The target is a Cupin_2 domain-containing protein from Hyphomicrobiales.

Target sequence: MPQFGRDDPSYDIADLRDYDLPPEAPALAQGLFRFNGINLRHCVIENGATDWLRHVDSDALFQVLDGELLVDLRLPDDAGIRNIVVKAGQVISIHAGVEHRTYSHGRAVLLVMDALAA

Starting nanobody, numbered sequentially along the chain: QVQLVESGGGLVQPGGSLRLSCAASGSTFSSYIMGWYRQAPGKQRELVAHIFSDGFPIYADSVKGRFTISRDNAKNTVYLQMNSLKPEDTAVYYCNERDPSDLGYGYNGGGPGTSWGQGTQVTVSS

A model of the two together, with the target as the first chain:
């Protein structure tokens, strides 16, 4: 995505509204900024999915701006899978080390935050 | 280098069934999300279904209840069983393999490593 002009070094601003996905892409994630060691990404997904992930040194935070995000957590020691629905207006924080996958049925708009190295 | 070969397309009457196969070579297939997409003439390619590495599926609304995606990791093959076919299902069907990315949040949006097959034609016509 092209950047808007940079005519004031005092701040950064980004539009978190929905936008069209490219062809063949069920999702697009765009880096916005990094502040205080936290990466911010804006994601638009439509039936999009990640497979199982685990971040050993970062929490992951998902704010749902529109639609719903489905989150599965894989519990330790074969205790099973926790299924969570995160609705628009909600936020979920997944703690470091917790194995998770996230997906949508239909369209969802997210802000995603983590402290992974840039 | 991943290579994907689709097969199983053909001409079928409305209400009929077809089973598509996609054989993958040159990858660690069992670690990757696989997907089926379709493209009708003059339209953009659209998602039909994803399948996670552990076999969990996600479907587009237009095919839910009629199509079933499955995978056989021992054979490096993903399948699409298409039942109750309609004329609007007419398209070239492509499979793809998407690295889920250790960055995590591309949501199968495909980095430069997304691999596509050549496609197989499905025609639903009376």
């Amino acid at each position: 995505m092209p950047q808007f002009g940079r005519d004031d070094p005092s701040y950064d601003i980004a539009d978190l509204r929905d936008y069209d996905l490219p062809p063949e892409a069920p999702a697009l994630a765009q880096g916005l900024f990094r502040f205080n060691g936290i990466n911010l990404r804006h994601c638009v997904i439509e039936n999009g999915a990640t497979d199982w992930l685990r971040h050993v040194d970062s929490d992951a935070l998902f704010q749902v701006l529109d639609g719903e995000l489905l989150v599965d957590l894989r519990l330790p020691d074969d205790a099973g899978i926790r299924n969570i629905v995160v609705k628009a207006g909600q936020v979920i924080s997944i703690h470091a080390g917790v194995e998770h996958r996230t997906y949508s049925h239909g369209r969802a708009v997210l802000l995603v935050m983590d402290a992974l190295a840039a | 280098q991943v290579q994907l070969v689709e097969s199983g397309g053909g001409l079928v009457q409305p209400g009929g069934s077809l089973r598509l196969s996609c054989a993958a070579s040159g990858s660690t297939f069992s670690s990757y999300i696989m997907g089926w997409y379709r493209q009708a003439p003059g339209k953009q390619r659209e998602l039909v279904a994803h399948i996670f590495s552990d076999g969990f599926p996600i479907y587009a609304d237009s095919v839910k209840g009629r199509f079933t995606i499955s995978r056989d990791n021992a054979k490096n093959t993903v399948y699409l069983q298409m039942n109750s076919l309609k004329p609007e299902d007419t398209a070239v069907y492509y499979c793809n393999e998407r690295d889920p990315s250790d960055l995590g949040y591309g949501y199968n949006g495909g980095g430069p490593g997304t691999s596509w097959g050549q496609g197989t034609q499905v025609t639903v016509s009376s």

All structures and binding effects described here were computed, not measured.

## Mutant 1: I33N/I58Y

The first mutant combined I33N in CDR1 with I58Y in CDR2, and ranked far worse than the starting design. Binder I33 had rested against target T50 and D51, and I58 against target Y103 and H105. The mutant could not be placed on the target with confidence, so its contacts are unknown. Either the polar asparagine or the bulkier tyrosine could have upset the packing.

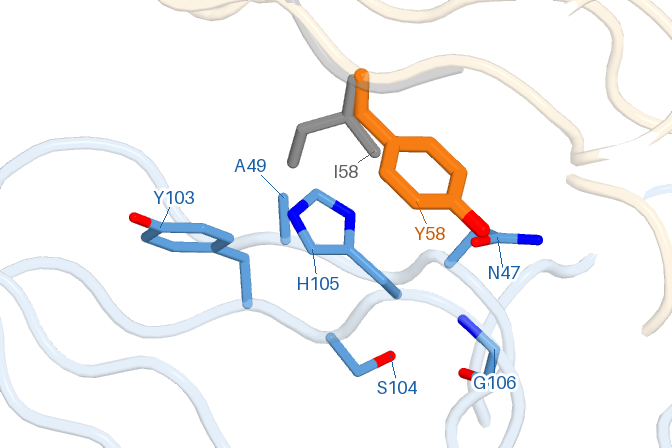
I58Y laid onto the earlier pose near target Y103 and H105, with the old side chain in gray, the new one in orange and target residues in blue. Here and below, any dashes link polar atoms that lie close in one sampled model; the description keeps to bonds found in a majority of the models.

## Mutant 2: S53A/Y59R

Two CDR2 replacements, S53A/Y59R, were predicted to weaken binding greatly. Binder S53 had hydrogen-bonded to target D51 through both backbone and side chain, while Y59 only grazed target N47. No reliable complex emerged. Alanine lacks serine's hydroxyl, which makes a lost bond to D51 a plausible cause, although the arginine may have contributed.

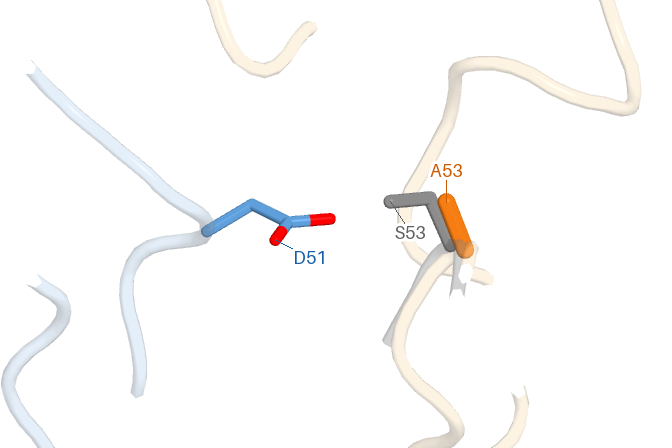
S53A beside target D51.

## Mutant 3: I33S

With I33S alone, the modelled interface deteriorated. The small, polar serine offers much less surface to lay against target T50 and D51, and the binding mode became uncertain. This suggests that isoleucine's branched hydrocarbon helps seat CDR1, even against polar neighbors.

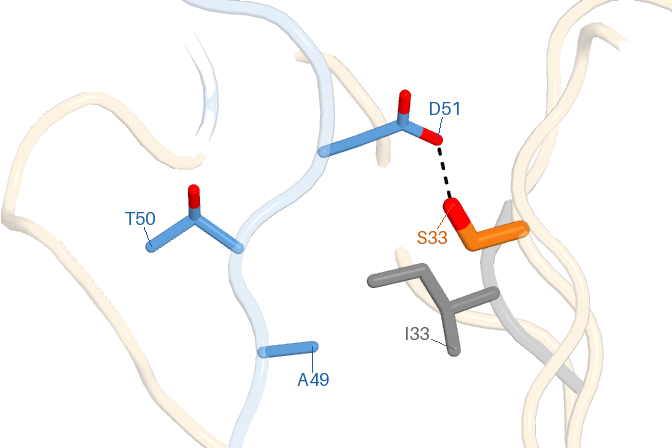
I33S with target A49, T50 and D51.

## Mutant 4: D54Y/G109V

D54Y in CDR2 and G109V in CDR3 together ranked far below the starting design. Binder D54 had formed a salt bridge with target R101, which a neutral tyrosine cannot reproduce. G109 had only brushed target A25 and P26, though valine could also restrict the loop's shape. With no dependable model of the complex, the two effects could not be separated.

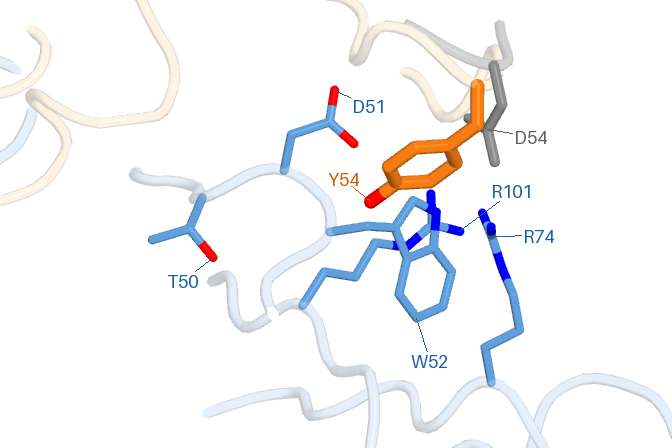
D54Y laid onto the earlier pose, near target D51, W52 and R101.

## Mutant 5: I58G/G104L

The pair I58G in CDR2 and G104L in CDR3 was predicted to bind more weakly. Glycine removed the side chain that had lain against target Y103 and H105, while leucine added bulk at a position with no stable target contact. The mutant's placement was unresolved, leaving lost packing as one possible explanation.

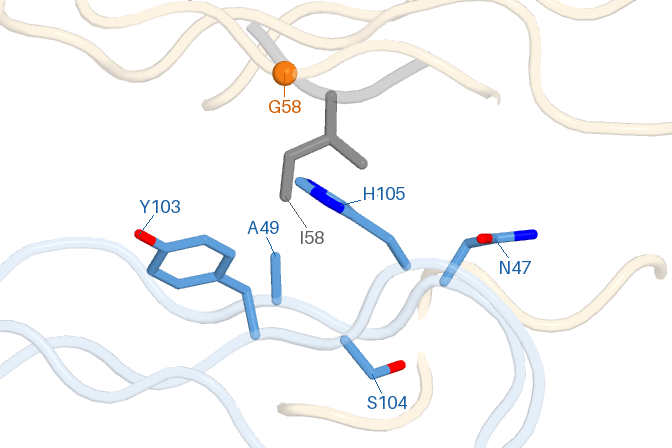
I58G near target Y103, S104 and H105.

## Mutant 6: F56M/L103Y

F56M in CDR2 and L103Y in CDR3 improved the modelled interface, and this mutant became the running best. Binder M56 lay against target R101 and Y103 just as phenylalanine had, so a flexible, nonpolar chain could stand in for the ring. Binder position 103 made no consistent contact before or after, and the backbone hydrogen bond from binder S53 to target D51 disappeared. These contacts do not explain the gain.

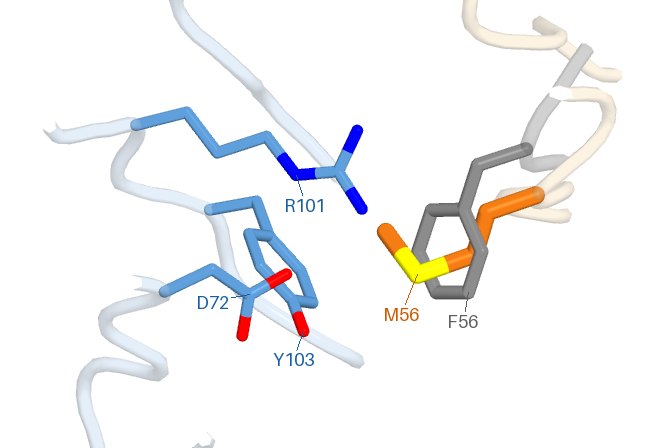
F56M with target D72, R101 and Y103.

## Mutant 7: G104D/Y107R

Adding G104D/Y107R in CDR3 was predicted to strengthen binding, and both replacements were carried into the new running best. Binder Y107 had filled a largely nonpolar pocket including target C43, I45 and L110, with a hydrogen bond to T102. The arginine instead lay against target L28, close to the like charge of the target's own R107. Binder position 104 went from grazing target L53 to grazing L28 and A29.

Locally that looked like a poor trade, but the pose shifted. Binder Y105 left its site by target L53, F62, H55 and H100 and took over much of the vacated pocket. Binder Y103, introduced in mutant 6, moved into the site Y105 had left, and binder S53 regained its backbone bond to target D51. Both sites thus still held a tyrosine, and the gain may have come from this rearrangement as a whole.

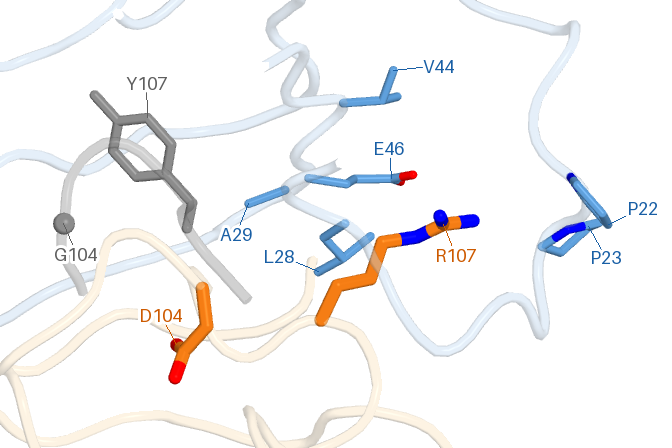
G104D/Y107R with the old binder laid onto the new pose, near target P22, L28, A29 and E46.

## Mutant 8: D54W/N108W

Next came D54W in CDR2 and N108W in CDR3, which ranked far worse than the running best. Binder D54 had paired with target R101, and N108 had hydrogen-bonded to the backbone of target A25. No convincing docked structure was found. The tryptophans may have been too large, or the loss of these polar links may have been enough.

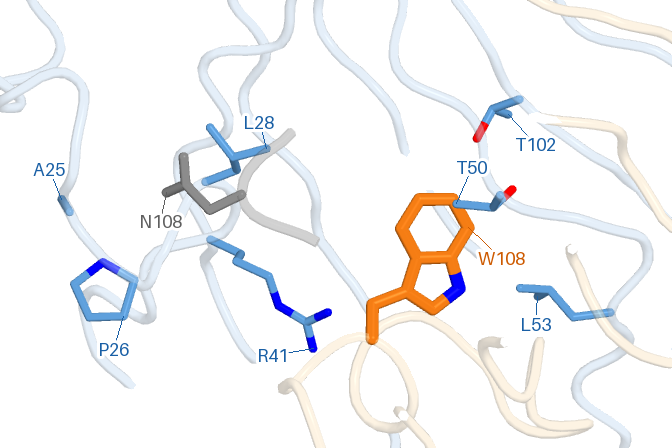
N108W laid onto the earlier pose, with target A25, P26 and L28 among the residues drawn.

## Mutant 9: Y59I/Y105I

The modelled interface deteriorated sharply with Y59I in CDR2 and Y105I in CDR3. Binder position 59 only skimmed target N47 with either side chain. Binder Y105, however, had contacted target I45, G48, A49, T50, T102 and L110, hydrogen-bonding to T102 and the A49 backbone. Isoleucine kept only the T50 contact, and binder Y103 lost its hydrogen bond to target H55. The contacts point to position 105 as the likelier cause.

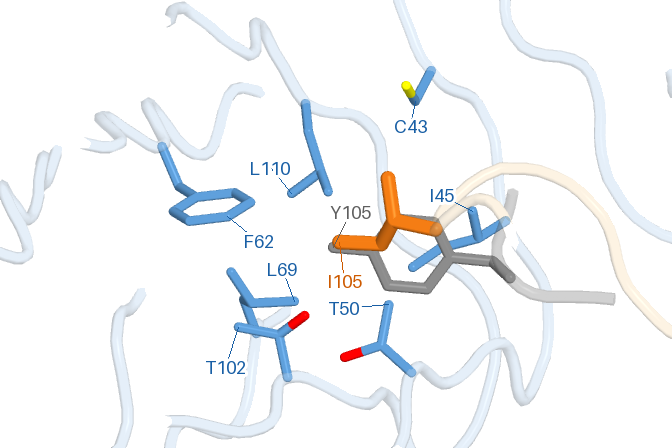
Y105I with target I45, T50, T102 and L110.

## Mutant 10: F52Y/Y103Q

F52Y in CDR2 with Y103Q in CDR3 was predicted to bind much more weakly. Binder F52 had spanned target A49, T50, D51, R101 and Y103. The binder's own Y103 had packed against target R41, T50, L53 and F62 while hydrogen-bonding to H55 and H100. The mutant had no well-defined position on the target. Glutamine can form hydrogen bonds but lacks tyrosine's ring and reach, and the extra hydroxyl at 52 may also have fitted poorly.

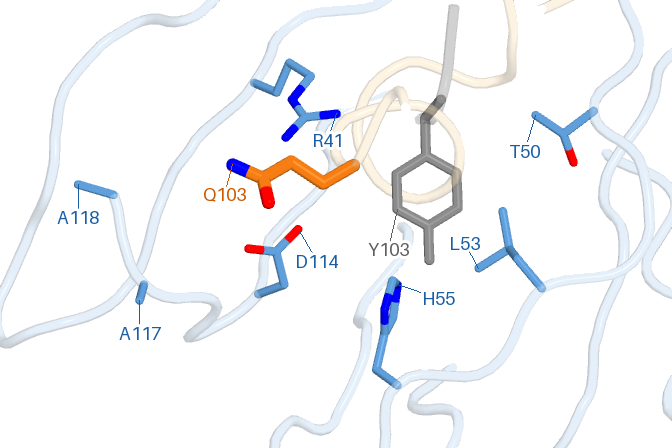
Y103Q laid onto the earlier pose, near target R41, T50, L53 and H55.

## Mutant 11: H50Y

The single CDR2 replacement H50Y ranked better and became the running best. Binder H50 had touched target A49 and hydrogen-bonded to the N47 backbone, and tyrosine kept only the A49 contact. Elsewhere, binder D54 gained a hydrogen bond to target W52, binder R107 gained one to the target P22 backbone, and binder D61 no longer sat near the like-charged target E46. Binder I58 traded target N47 for H105, and binder F52 lost target T50. The larger ring probably helped by adjusting how its neighbors sat.

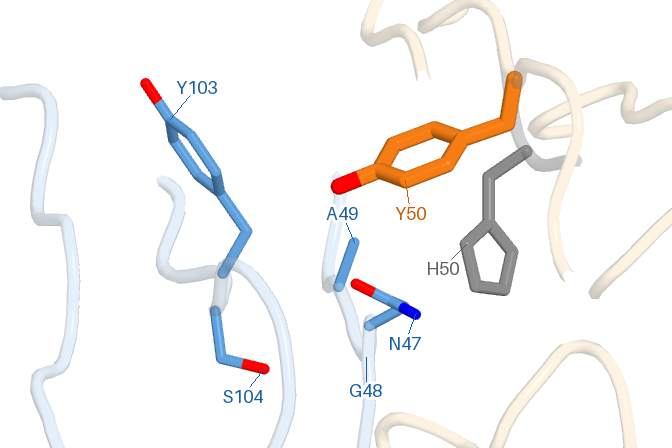
H50Y beside target N47, G48 and A49.

## Mutant 12: D102G/P112G

Two CDR3 replacements, D102G/P112G, left predicted binding about the same, and the running best was kept. Binder position 102 stayed at the fringe near target T50, and 112 had no lasting contact. The pose shifted, with binder R98 reaching target P26 and N47, while binder Y103 exchanged target L53 for A27 and other packing was lost. Gains and losses seem to have balanced.

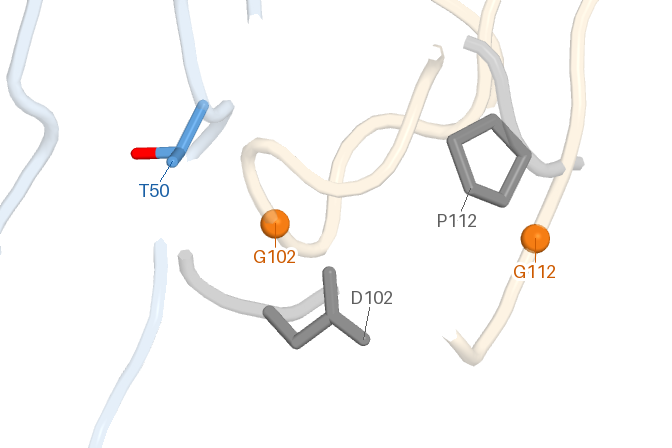
D102G/P112G with target T50.

## Mutant 13: D54S

On its own, D54S was predicted to weaken binding severely. Aspartate had supplied both the salt bridge to target R101 and the hydrogen bond to W52, and with serine there was no trustworthy pose. Since a small side chain fared poorly, as the large ones had in mutants 4 and 8, the missing carboxylate is a better shared explanation than crowding.

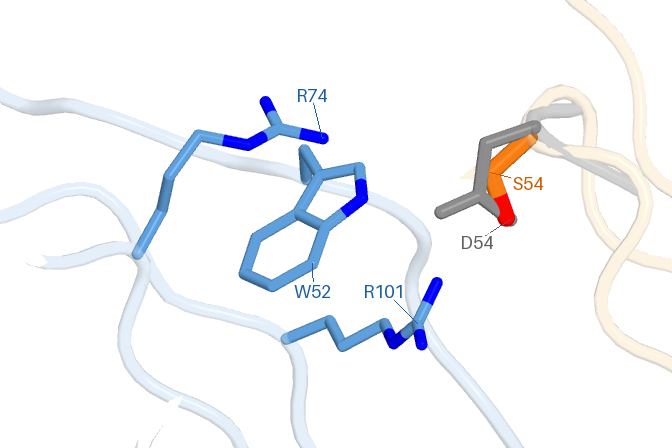
D54S laid onto the earlier pose, with target W52, R74 and R101.

## Mutant 14: I33K/R107I

I33K in CDR1 and R107I in CDR3 produced a much lower-ranked design. Binder I33 had packed against target A49, T50 and D51. Binder R107 by now lay along target L21 and P26, bonded to the P22 backbone and formed a salt bridge with E46, despite the nearby target R107. How the mutant would dock was unclear. Isoleucine cannot make arginine's polar bonds, and lysine may suit position 33 poorly, so either could be responsible.

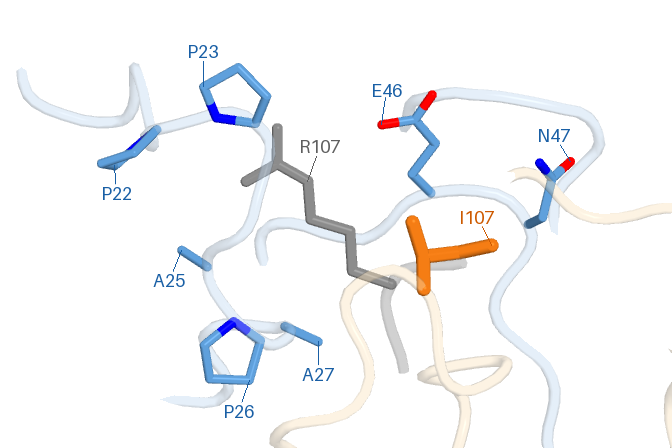
R107I laid onto the earlier pose, near target P22, P26 and E46.

## Mutant 15: Y105I

Y105I, this time alone, ranked worse than the running best. Isoleucine retained contact with target G48 and A49 but lost C43, I45, T50, L110 and T102, including the hydrogen bond. Binder Q44, P100 and Y103 also lost some packing. Being nonpolar was apparently not enough in this pocket, which seems to reward tyrosine's length, ring and hydroxyl.

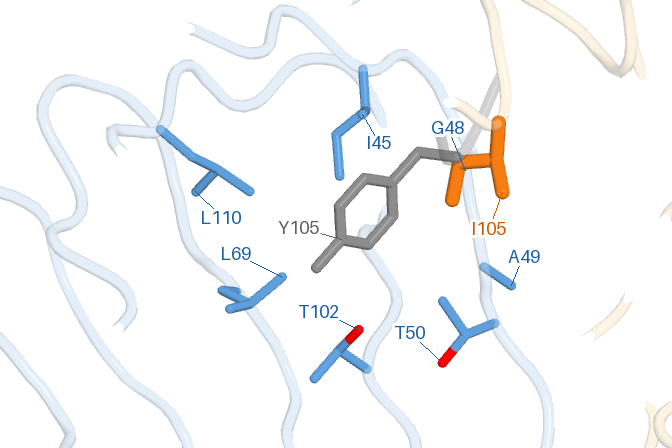
Y105I with target I45, G48, A49, T102 and L110.

## What the predictions favor

The best design overall was mutant 11, carrying H50Y/F56M/L103Y/G104D/Y107R. It ranked far better than the start, and its interface was predicted with confidence.

Final sequence: QVQLVESGGGLVQPGGSLRLSCAASGSTFSSYIMGWYRQAPGKQRELVAYIFSDGMPIYADSVKGRFTISRDNAKNTVYLQMNSLKPEDTAVYYCNERDPSDYDYGRNGGGPGTSWGQGTQVTVSS

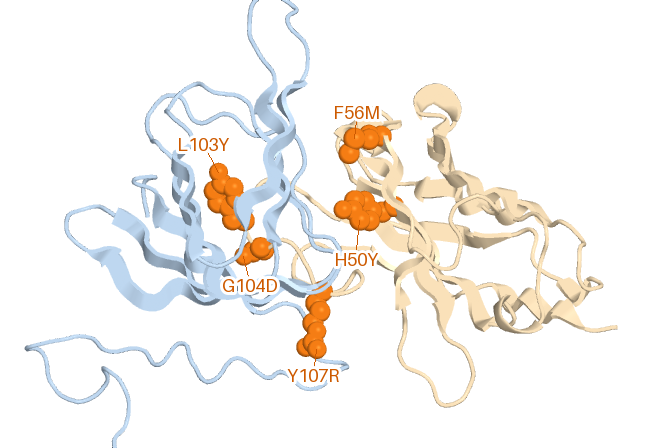
The final complex, with the target in pale blue, the binder in pale orange and side chains that differ from the start as orange spheres.

The predictions favor two CDR3 tyrosines that combine packing with hydrogen bonding. In the final pose, binder Y103 sat by target L53 and F62 and bonded to H55 and H100, while binder Y105 filled the C43, I45 and L110 pocket and bonded to T102. Binder R107 and N108 added polar links to target E46.

In CDR1 and CDR2, the best-supported choices are aspartate at 54 opposite target R101, isoleucine at 33 against target A49 to D51, and tyrosine rather than histidine at 50. Binder S53 bonded to target D51, and nonpolar side chains at 52, 56 and 58 covered target Y103 and its surroundings, though these positions were only changed in pairs. Binder positions 102 and 112 tolerated glycine.

The models argue against removing the charge at 54, putting a small polar residue at 33, or leaving either tyrosine site underfilled. Which CDR3 residue fills each site can change, so the whole loop needs rechecking after a replacement.